# Fitting a helical minibinder to a Pseudomonadaceae sporulation protein

The site on this sporulation protein from the Pseudomonadaceae poses a problem of mixed chemistry. Aromatic and aliphatic side chains lie among charged residues and exposed backbone groups, so a binder must cover the greasy surface without stranding polar atoms that give up their water. Every structure and binding outcome here is a computational prediction, and none comes from an assay.

Target sequence: MRWLFLLLLMLNAFFYIQHQHRLPLAPVEVQSPESRVGESIRLLSESQAGGDGQREETCLFLGGIDSEAALLDLRQRLLSLDIDSNVLGLDSVSGEDFWVYLPPLGSRPASLQQLRELQARNVDGYIIAEGDLANGISLGIFPRKADVDRLLARLQELGYEPGVRTLPRLHRKFWLRISPESRRLVSPEVLAIVLAAVPGVQSEQMPCKGIATESGFE

Starting binder: EKILKKIKKKKLKKKIKRYIRQMDILKDYYNSTNDPETKKIIEILMKSNQEYFKEIIKEALKELK

Predicted starting complex, target first:
Amino acid sequence: MRWLFLLLLMLNAFFYIQHQHRLPLAPVEVQSPESRVGESIRLLSESQAGGDGQREETCLFLGGIDSEAALLDLRQRLLSLDIDSNVLGLDSVSGEDFWVYLPPLGSRPASLQQLRELQARNVDGYIIAEGDLANGISLGIFPRKADVDRLLARLQELGYEPGVRTLPRLHRKFWLRISPESRRLVSPEVLAIVLAAVPGVQSEQMPCKGIATESGFE
Amino acid sequence: EKILKKIKKKKLKKKIKRYIRQMDILKDYYNSTNDPETKKIIEILMKSNQEYFKEIIKEALKELK
């Protein structure tokens, strides 16, 4: 009895620590108004801030890199050449993730029994608490199709009918938008030196406004 | 009685280890994506896993009375 009580206390402490570090929003804001969508929309809205008649104007963007620190170093190098720029974080599609699940069985007890059977066969899974697949079983989210195909084959061999949903993988890339006043200072020679100096740096010409979610043109 | 209690403790320990591993996997997925919809799905799964595990612990405490 005391040992189970101690285990329960340790698990509650573990849950509390996880809530503070990883998911301060999960227990409270999962069903909250879309204020989080507002943050993503703010990035889109910043790119959609138009109506000034400069929608056809294009700007040079340099970057598309994962490291904000490396981008800031690039910005300082450009400033030493009198080239002004703005730092932007843009989400771009970098690939797909695959969500594998079992459809709901029509009751929570039936789905819980199915989960117990999966666990007995060393298949990890989680009951889906909310959404259109509520009371189904999530089998995980995978970045590689080969892992999904192996899991699907195993589940089908065991007699299950799994489903798959493709999820876009968005990855934040950091960019410098070169000021229009400095654009002429970025000659092909300067551009070549900049691109050679920082691994992974790309150049793109995009509208000065209206870019938020991709490294390319929306 | 004593043997049954030892078996129940071993089963509970296995379930605790499974829970910890599952939460670590979900944390890794959460940190590997910036897609808001994927993050919402992972948050739902973390909450679901926590609730399921609490039920398992409650059930185990009743069986050990």
């Amino acid at each position: 009895m005391r040992w189970l009580f101690l285990l329960l206390l340790m698990l509650n402490a573990f849950f509390y620590i996880q809530h503070q570090h990883r998911l301060p929003l999960a227990p409270v804001e999962v069903q909250s108004p879309e204020s989080r969508v507002g943050e993503s929309i703010r990035l889109l809205s910043e790119s959609q801030a138009g109506g000034d008649g400069q929608r056809e104007e294009t700007c040079l963007f340099l970057g598309g890199i994962d490291s904000e620190a490396a981008l800031l170093d690039l910005r300082q190098r450009l400033l030493s050449l009198d080239i002004d720029s703005n730092v932007l974080g843009l989400d771009s599609v970098s690939g797909e993730d695959f969500w594998v699940y079992l459809p709901p069985l029509g009751s929570r007890p039936a789905s819980l029994q199915q989960l117990r059977e999966l666990q007995a066969r060393n298949v990890d899974g989680y009951i889906i608490a909310e959404g259109d697949l509520a009371n189904g079983i999530s089998l995980g989210i995978f970045p590689r199709k080969a892992d999904v195909d192996r899991l699907l084959a195993r589940l089908q061999e065991l007699g299950y009918e799994p489903g798959v949903r493709t999820l876009p993988r968005l990855h934040r890339k950091f960019w410098l938008r070169i000021s229009p006043e400095s654009r002429r200072l970025v000659s092909p020679e300067v551009l070549a030196i900049v691109l050679a100096a920082v691994p992974g740096v790309q150049s793109e010409q995009m509208p000065c406004k209206g870019i938020a979610t991709e490294s390319g043109f929306e | 009685e004593k043997i049954l209690k030892k078996i129940k403790k071993k089963k509970l320990k296995k379930k605790i280890k499974r829970y910890i591993r599952q939460m670590d996997i979900l944390k890794d997925y959460y940190n590997s994506t910036n897609d808001p919809e994927t993050k919402k799905i992972i948050e739902i799964l973390m909450k679901s896993n926590q609730e399921y595990f609490k039920e398992i612990i409650k059930e185990a405490l009743k069986e050990l009375k």

The binder has 65 residues, forming two helices joined by a loop. Each candidate is made from the incumbent, the best design so far, and compared with it.

## The helical faces around the target's Tyr126

Leucine 26 to arginine, with isoleucine 44 to valine, is predicted to weaken binding. In the starting binder, Leu26 rests against the target's Tyr126 and Ile44 against its Glu130. The candidate has no reliable placement on the target, so either the new charge or the shorter side chain could be responsible.

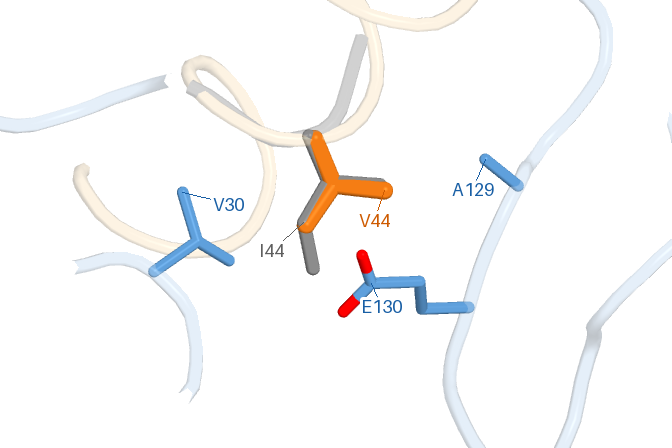
Isoleucine 44 to valine, overlaid on the earlier pose near the target's Val30, Ala129 and Glu130, with the old side chain gray, the new one orange and target residues blue. Only one of the repeated predictions is pictured each time, with dashes for its possible hydrogen bonds; some don't hold up in repeat predictions, and the text doesn't count them.

Glutamine 22 to tyrosine, with alanine 60 to serine, seems not to matter for predicted binding. The new ring meets the target's Tyr126 as the glutamine did, while position 60 makes no lasting contact either way. The binder shifts and its Leu26 leaves Tyr126, perhaps offsetting anything the ring adds.

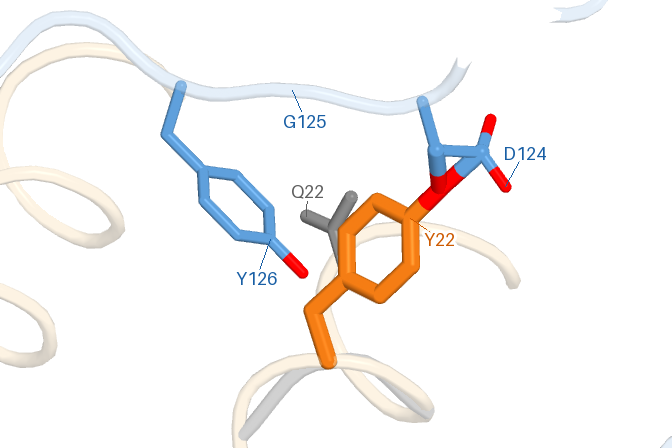
Glutamine 22 to tyrosine beside the target's Asp124, Gly125 and Tyr126, with the old binder overlaid on the new pose.

The candidate combining glutamine 22 to methionine, isoleucine 44 to tyrosine and phenylalanine 53 to tyrosine is predicted to be the weaker binder. The original residues touch the target's Tyr126, Glu130 and Leu11, respectively. With all three changed, no dependable pose emerges, and the blame cannot be divided.

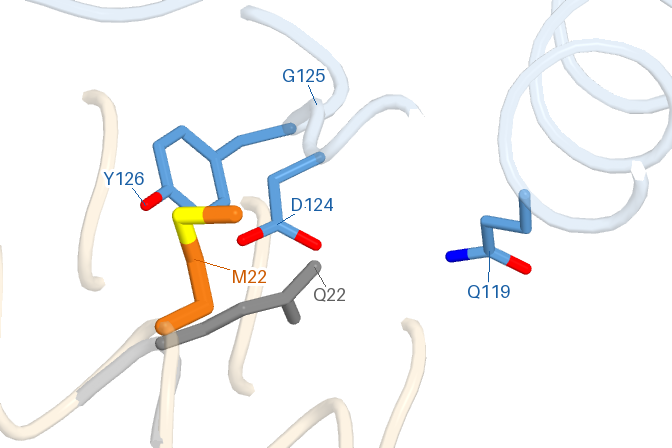
Glutamine 22 to methionine, overlaid on the earlier pose near the target's Gln119, Asp124 and Tyr126.

For leucine 45 to threonine, the computed verdict is unfavorable. Leu45, on the binder's second helix, nestles against the target's Tyr126 and Ser138, and this substitution alone leaves the docking uncertain. Threonine is shorter, branches close to the backbone and carries a hydroxyl, so I infer that this spot needs leucine's nonpolar reach.

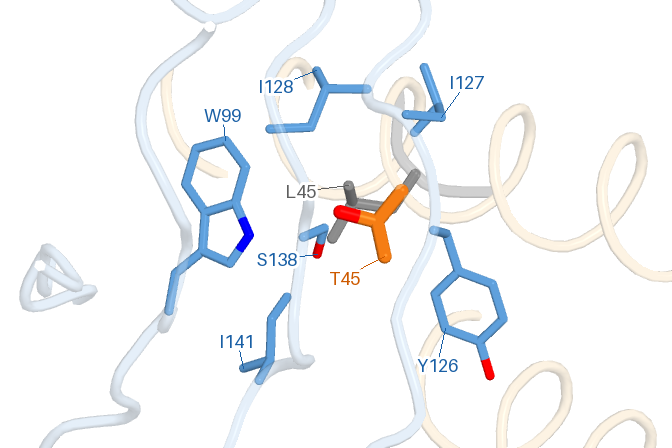
Leucine 45 to threonine among the target's Trp99, Tyr126, Ser138 and Ile141.

## The flanks of the two helices

Glutamate 55 to phenylalanine, with leucine 61 to arginine, leaves predicted binding about as it is. The binder gives up a salt bridge to the target's Arg108 and a contact with its Leu4, and neither new residue finds a partner. As the pose shifts, the binder's Leu45 reaches the target's Trp99, and Ser48 and Tyr52 reach the target's Tyr126, though other contacts lapse. The salt bridge and the Leu4 contact thus look replaceable.

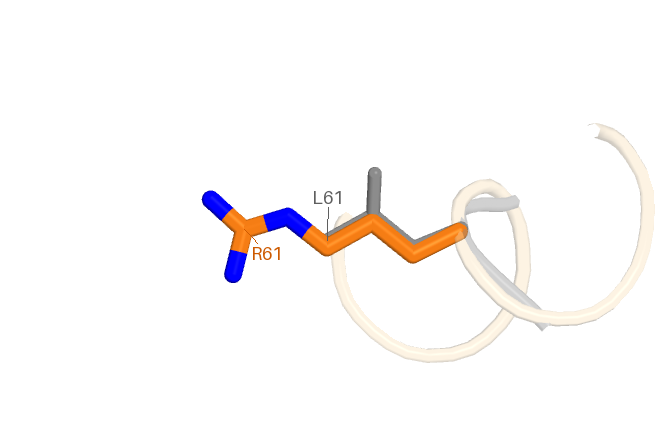
Leucine 61 to arginine, with the old binder overlaid on the new pose and no target residue near enough to draw.

Methionine 23 to phenylalanine, with isoleucine 25 to methionine, appears to make little difference to modelled binding. On the first helix, Met23 has no regular partner and Ile25 only grazes the target's Tyr126; neither replacement engages the target. In the shifted pose, the binder's Leu45 trades the target's Ser138 for Trp99 and Ile141, while Ser48 loses its hydrogen bond to the target's Ile127 backbone.

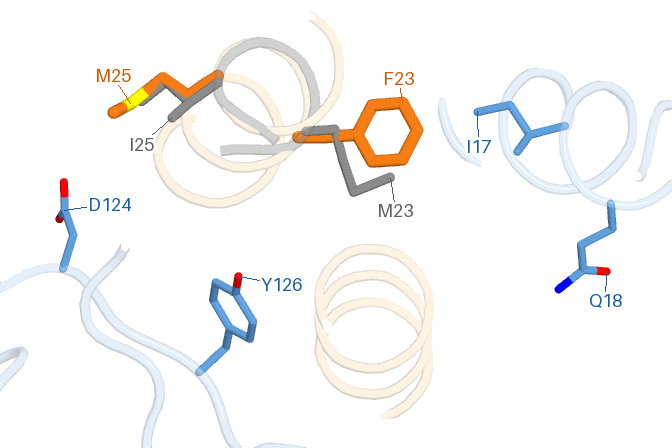
Methionine 23 to phenylalanine and isoleucine 25 to methionine near the target's Ile17, Gln18, Asp124 and Tyr126.

With tyrosine 19 to glutamate, arginine 21 to tyrosine and lysine 40 to histidine, the candidate is predicted to bind neither more nor less strongly. The binder loses Arg21's salt bridge to the target's Asp124 and Tyr19's faint touch on its Phe14, while position 40 stays unengaged. The pose moves, breaking the hydrogen bond from the binder's Tyr29 to the target's Ile141 backbone but adding one from Asn34 to the target's Asp91. Such exchanges may roughly cancel.

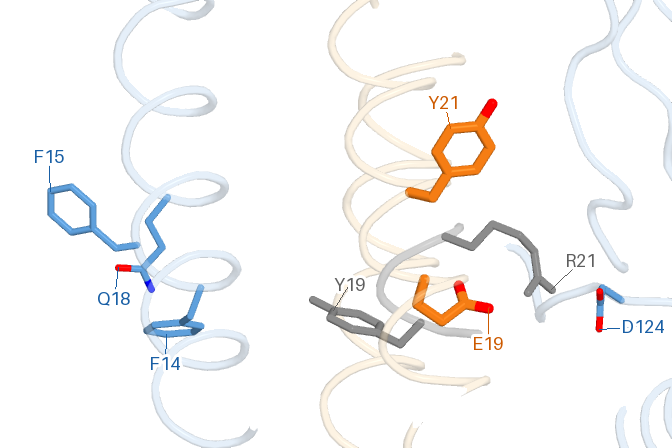
Tyrosine 19 to glutamate and arginine 21 to tyrosine near the target's Phe14, Phe15, Gln18 and Asp124.

## The middle of the second helix

Glutamate 43 to methionine, with serine 48 to asparagine, draws an unfavorable prediction. Glu43 lies against the target's Leu23, and Ser48 hydrogen-bonds to the backbone of its Ile127 and Ala129. The candidate finds no convincing pose. Asparagine may fit poorly where a small hydroxyl approaches the backbone so closely, but the methionine could also contribute.

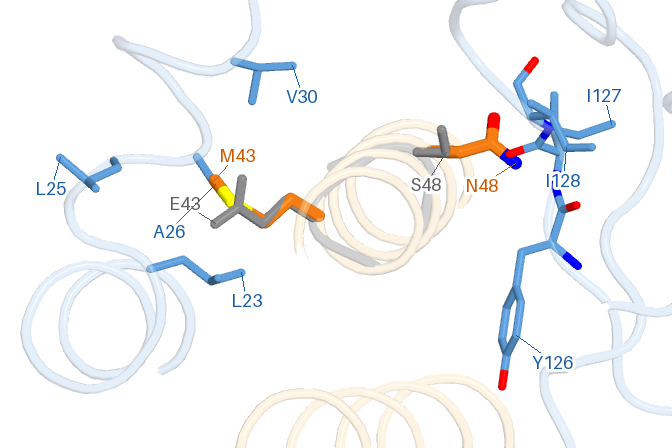
Serine 48 to asparagine and glutamate 43 to methionine, overlaid on the earlier pose near the target's Leu23, Tyr126 and Ile127.

Leucine 26 to arginine, now paired with leucine 45 to methionine, is expected to weaken binding. Both leucines touch the target's Tyr126, and without them the binder cannot be placed with confidence. Both candidates carrying Arg26 have lost ground, which casts suspicion on a charge there, although neither tests it alone.

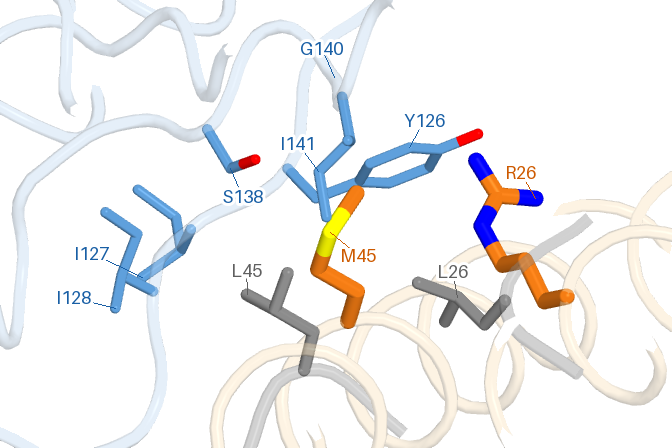
Leucine 45 to methionine and leucine 26 to arginine near the target's Tyr126, Ser138 and Ile141.

Leucine 45 to phenylalanine, serine 48 to alanine and leucine 61 to phenylalanine together seem to hurt predicted binding. These positions contact the target's Tyr126 and Ser138, its Ile127 and Ala129 backbone, and its Leu4, respectively. Again the pose is unresolved. Alanine cannot make the serine's hydrogen bonds, and a ring at 45 may crowd its neighbors, but neither explanation is isolated.

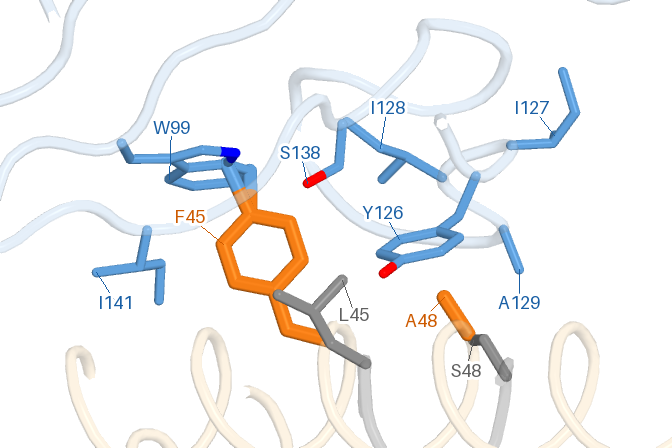
Leucine 45 to phenylalanine and serine 48 to alanine among the target's Trp99, Tyr126, Ala129 and Ile141.

## The connecting loop and the helix ends

The candidate with aspartate 35 to alanine and threonine 38 to serine is predicted to be much the stronger binder, and it becomes the incumbent. In the loop, Ala35 keeps the aspartate's contacts with the target's Pro168 and Leu170, without holding a charge against these nonpolar residues. Early in the second helix, Ser38 exchanges threonine's contact with the target's Leu167 for a hydrogen bond to its Pro168 backbone.

The binder resettles: its Thr33 also bonds to that backbone and its Tyr29 reaches the target's Asp97, while Gln22 and Leu26 draw away from the target's Tyr126. A better seat for the loop probably explains the gain, with credit belonging to the pair.

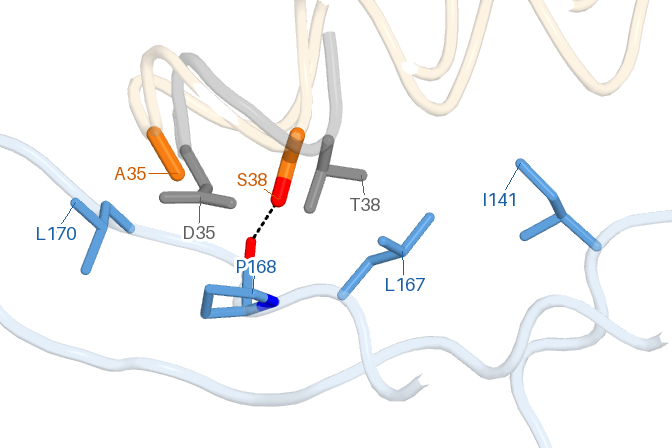
Aspartate 35 to alanine and threonine 38 to serine beside the target's Leu167, Pro168 and Leu170.

Tyrosine 29 to phenylalanine receives a favorable prediction and is carried forward. Late in the first helix, the ring keeps its contacts with the target's Asp97 and Ile141 and adds Pro143, although the binder's Phe53 loses the target's Leu11. The tyrosine's original hydrogen bond to the Ile141 backbone is already absent in the incumbent, so dropping the hydroxyl plausibly costs little and lets the ring sit more snugly.

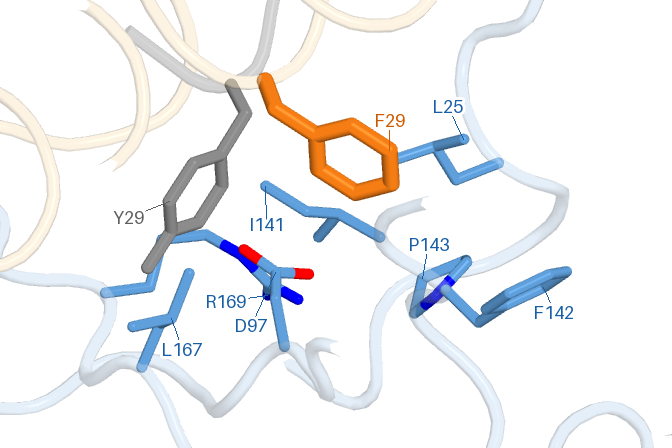
Tyrosine 29 to phenylalanine near the target's Asp97, Ile141, Phe142 and Pro143.

Isoleucine 57 to valine is predicted to weaken binding, so the incumbent stays. Toward the end of the second helix, Ile57 has no persistent target contact, whereas valine touches the target's Met10 in a shifted pose. The contacts do not explain the loss.

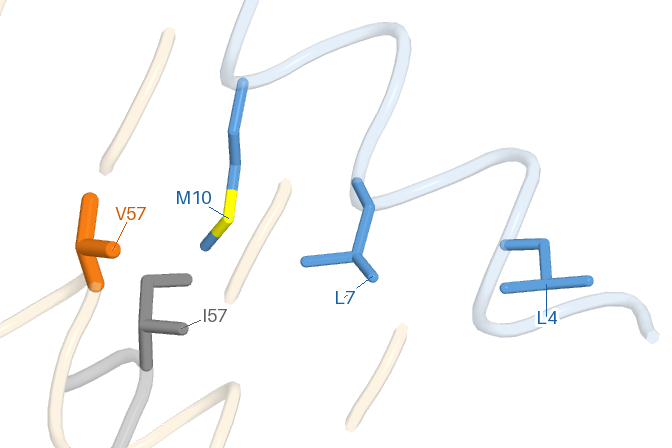
Isoleucine 57 to valine near the target's Leu4, Leu7 and Met10.

Asparagine 34 to serine seems to hurt modelled binding and is not kept. Serine preserves the loop's backbone-to-backbone hydrogen bond with the target's Leu170 and adds a bond to its Asp91. However, it no longer leans on Leu170, and the binder's neighboring Ala35 loses the target's Pro168. The new bond may not repay that lost packing.

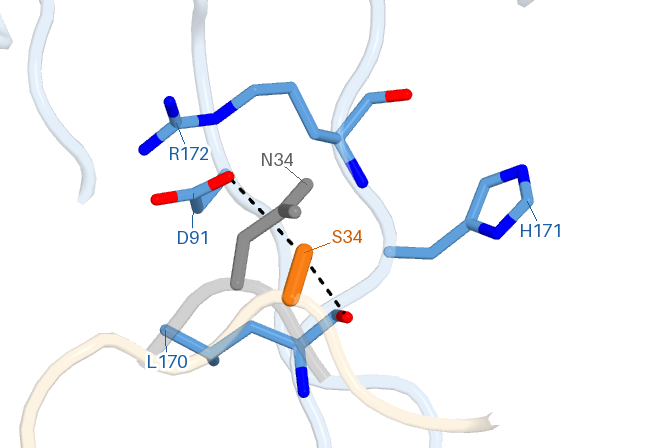
Asparagine 34 to serine beside the target's Asp91, Leu170, His171 and Arg172.

## The first helix and the loop's polar contacts

Built with lysine 15 to glutamine, glutamine 22 to isoleucine and lysine 39 to arginine, the next candidate is predicted to be the stronger binder and takes over as incumbent. Gln22 only skims the target's Asp124 and Tyr126, whereas Ile22 settles against Tyr126 as the pose adjusts. Positions 15 and 39 have no sustained target contact before or after. Nonpolar packing against the ring is the likeliest explanation, though the three substitutions are not separated.

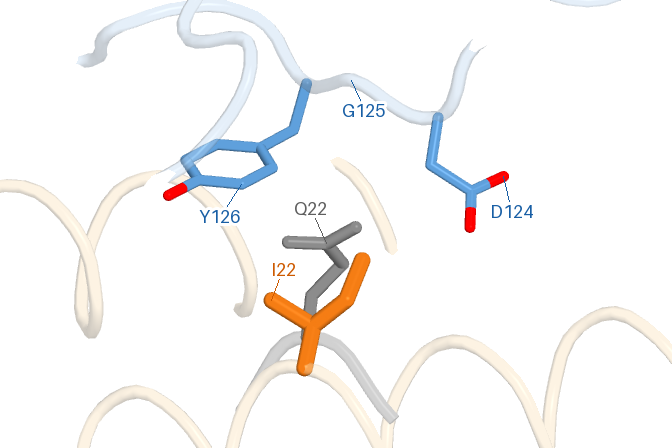
Glutamine 22 to isoleucine beside the target's Asp124, Gly125 and Tyr126.

Asparagine 34 to serine, evaluated on this incumbent, is predicted to be neutral and is not adopted. Here Asn34 already hydrogen-bonds to the target's Asp91. Serine retains that bond and the backbone pairing with the target's Leu170, loses packing against both, and gains another bond to the Leu170 backbone and a contact with the target's Arg172. The binder's Tyr52 also reaches the target's Leu112. These gains may explain why the same substitution now breaks even.

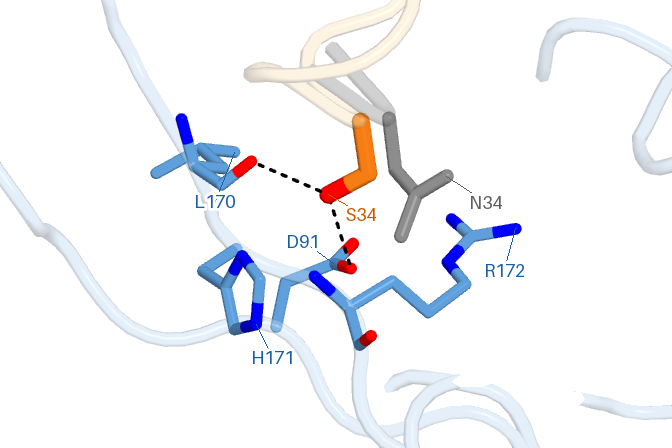
Asparagine 34 to serine in the updated incumbent, near the target's Asp91, Leu170 and Arg172.

## What this target wants from a binder

The best design carries Gln15, Ile22, Phe29, Ala35, Ser38 and Arg39. It is predicted to bind far better than the starting binder, with a confidently modelled interface.

Final binder: EKILKKIKKKKLKKQIKRYIRIMDILKDFYNSTNAPESRKIIEILMKSNQEYFKEIIKEALKELK

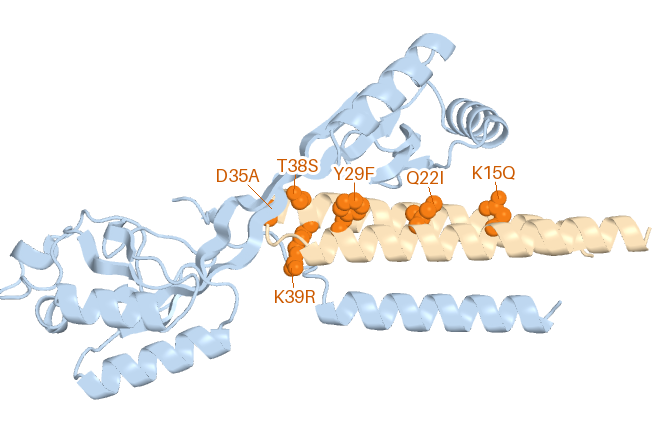
The final complex, with the target pale blue, the binder pale orange and side chains that differ from the start shown as orange spheres.

The predictions favor a nonpolar center. Leucine at binder position 45 meets the target's Trp99, Tyr126 and Ile141, supported by Leu26, Ile41 and Ile42. Position 29 prefers phenylalanine to tyrosine against the target's Ile141, Phe142 and Pro143. Isoleucine at 22 appears to suit the target's Tyr126, which the binder's Asn49 and Tyr52 also cover.

They also favor small residues where the binder approaches target backbone: Ala35 with Ser38 beside the target's Pro168, and Ser48 bonding to its Ala129. The binder's Thr33 and Asn34 secure the loop along the target's Pro168 to Leu170, and serine at 34 offers no advantage. Salt bridges join the binder's Arg21, Lys47 and Glu55 to the target's Asp124, Glu130 and Arg108, though the first and last each disappear in a candidate with no net predicted cost.

The clearest substitutions to avoid are threonine at 45 and valine at 57, each unfavorable alone in the predictions. Arginine at 26, methionine or phenylalanine at 45, and replacements for Ile44 or Ser48 also warrant caution, although the evidence against them comes only from combinations.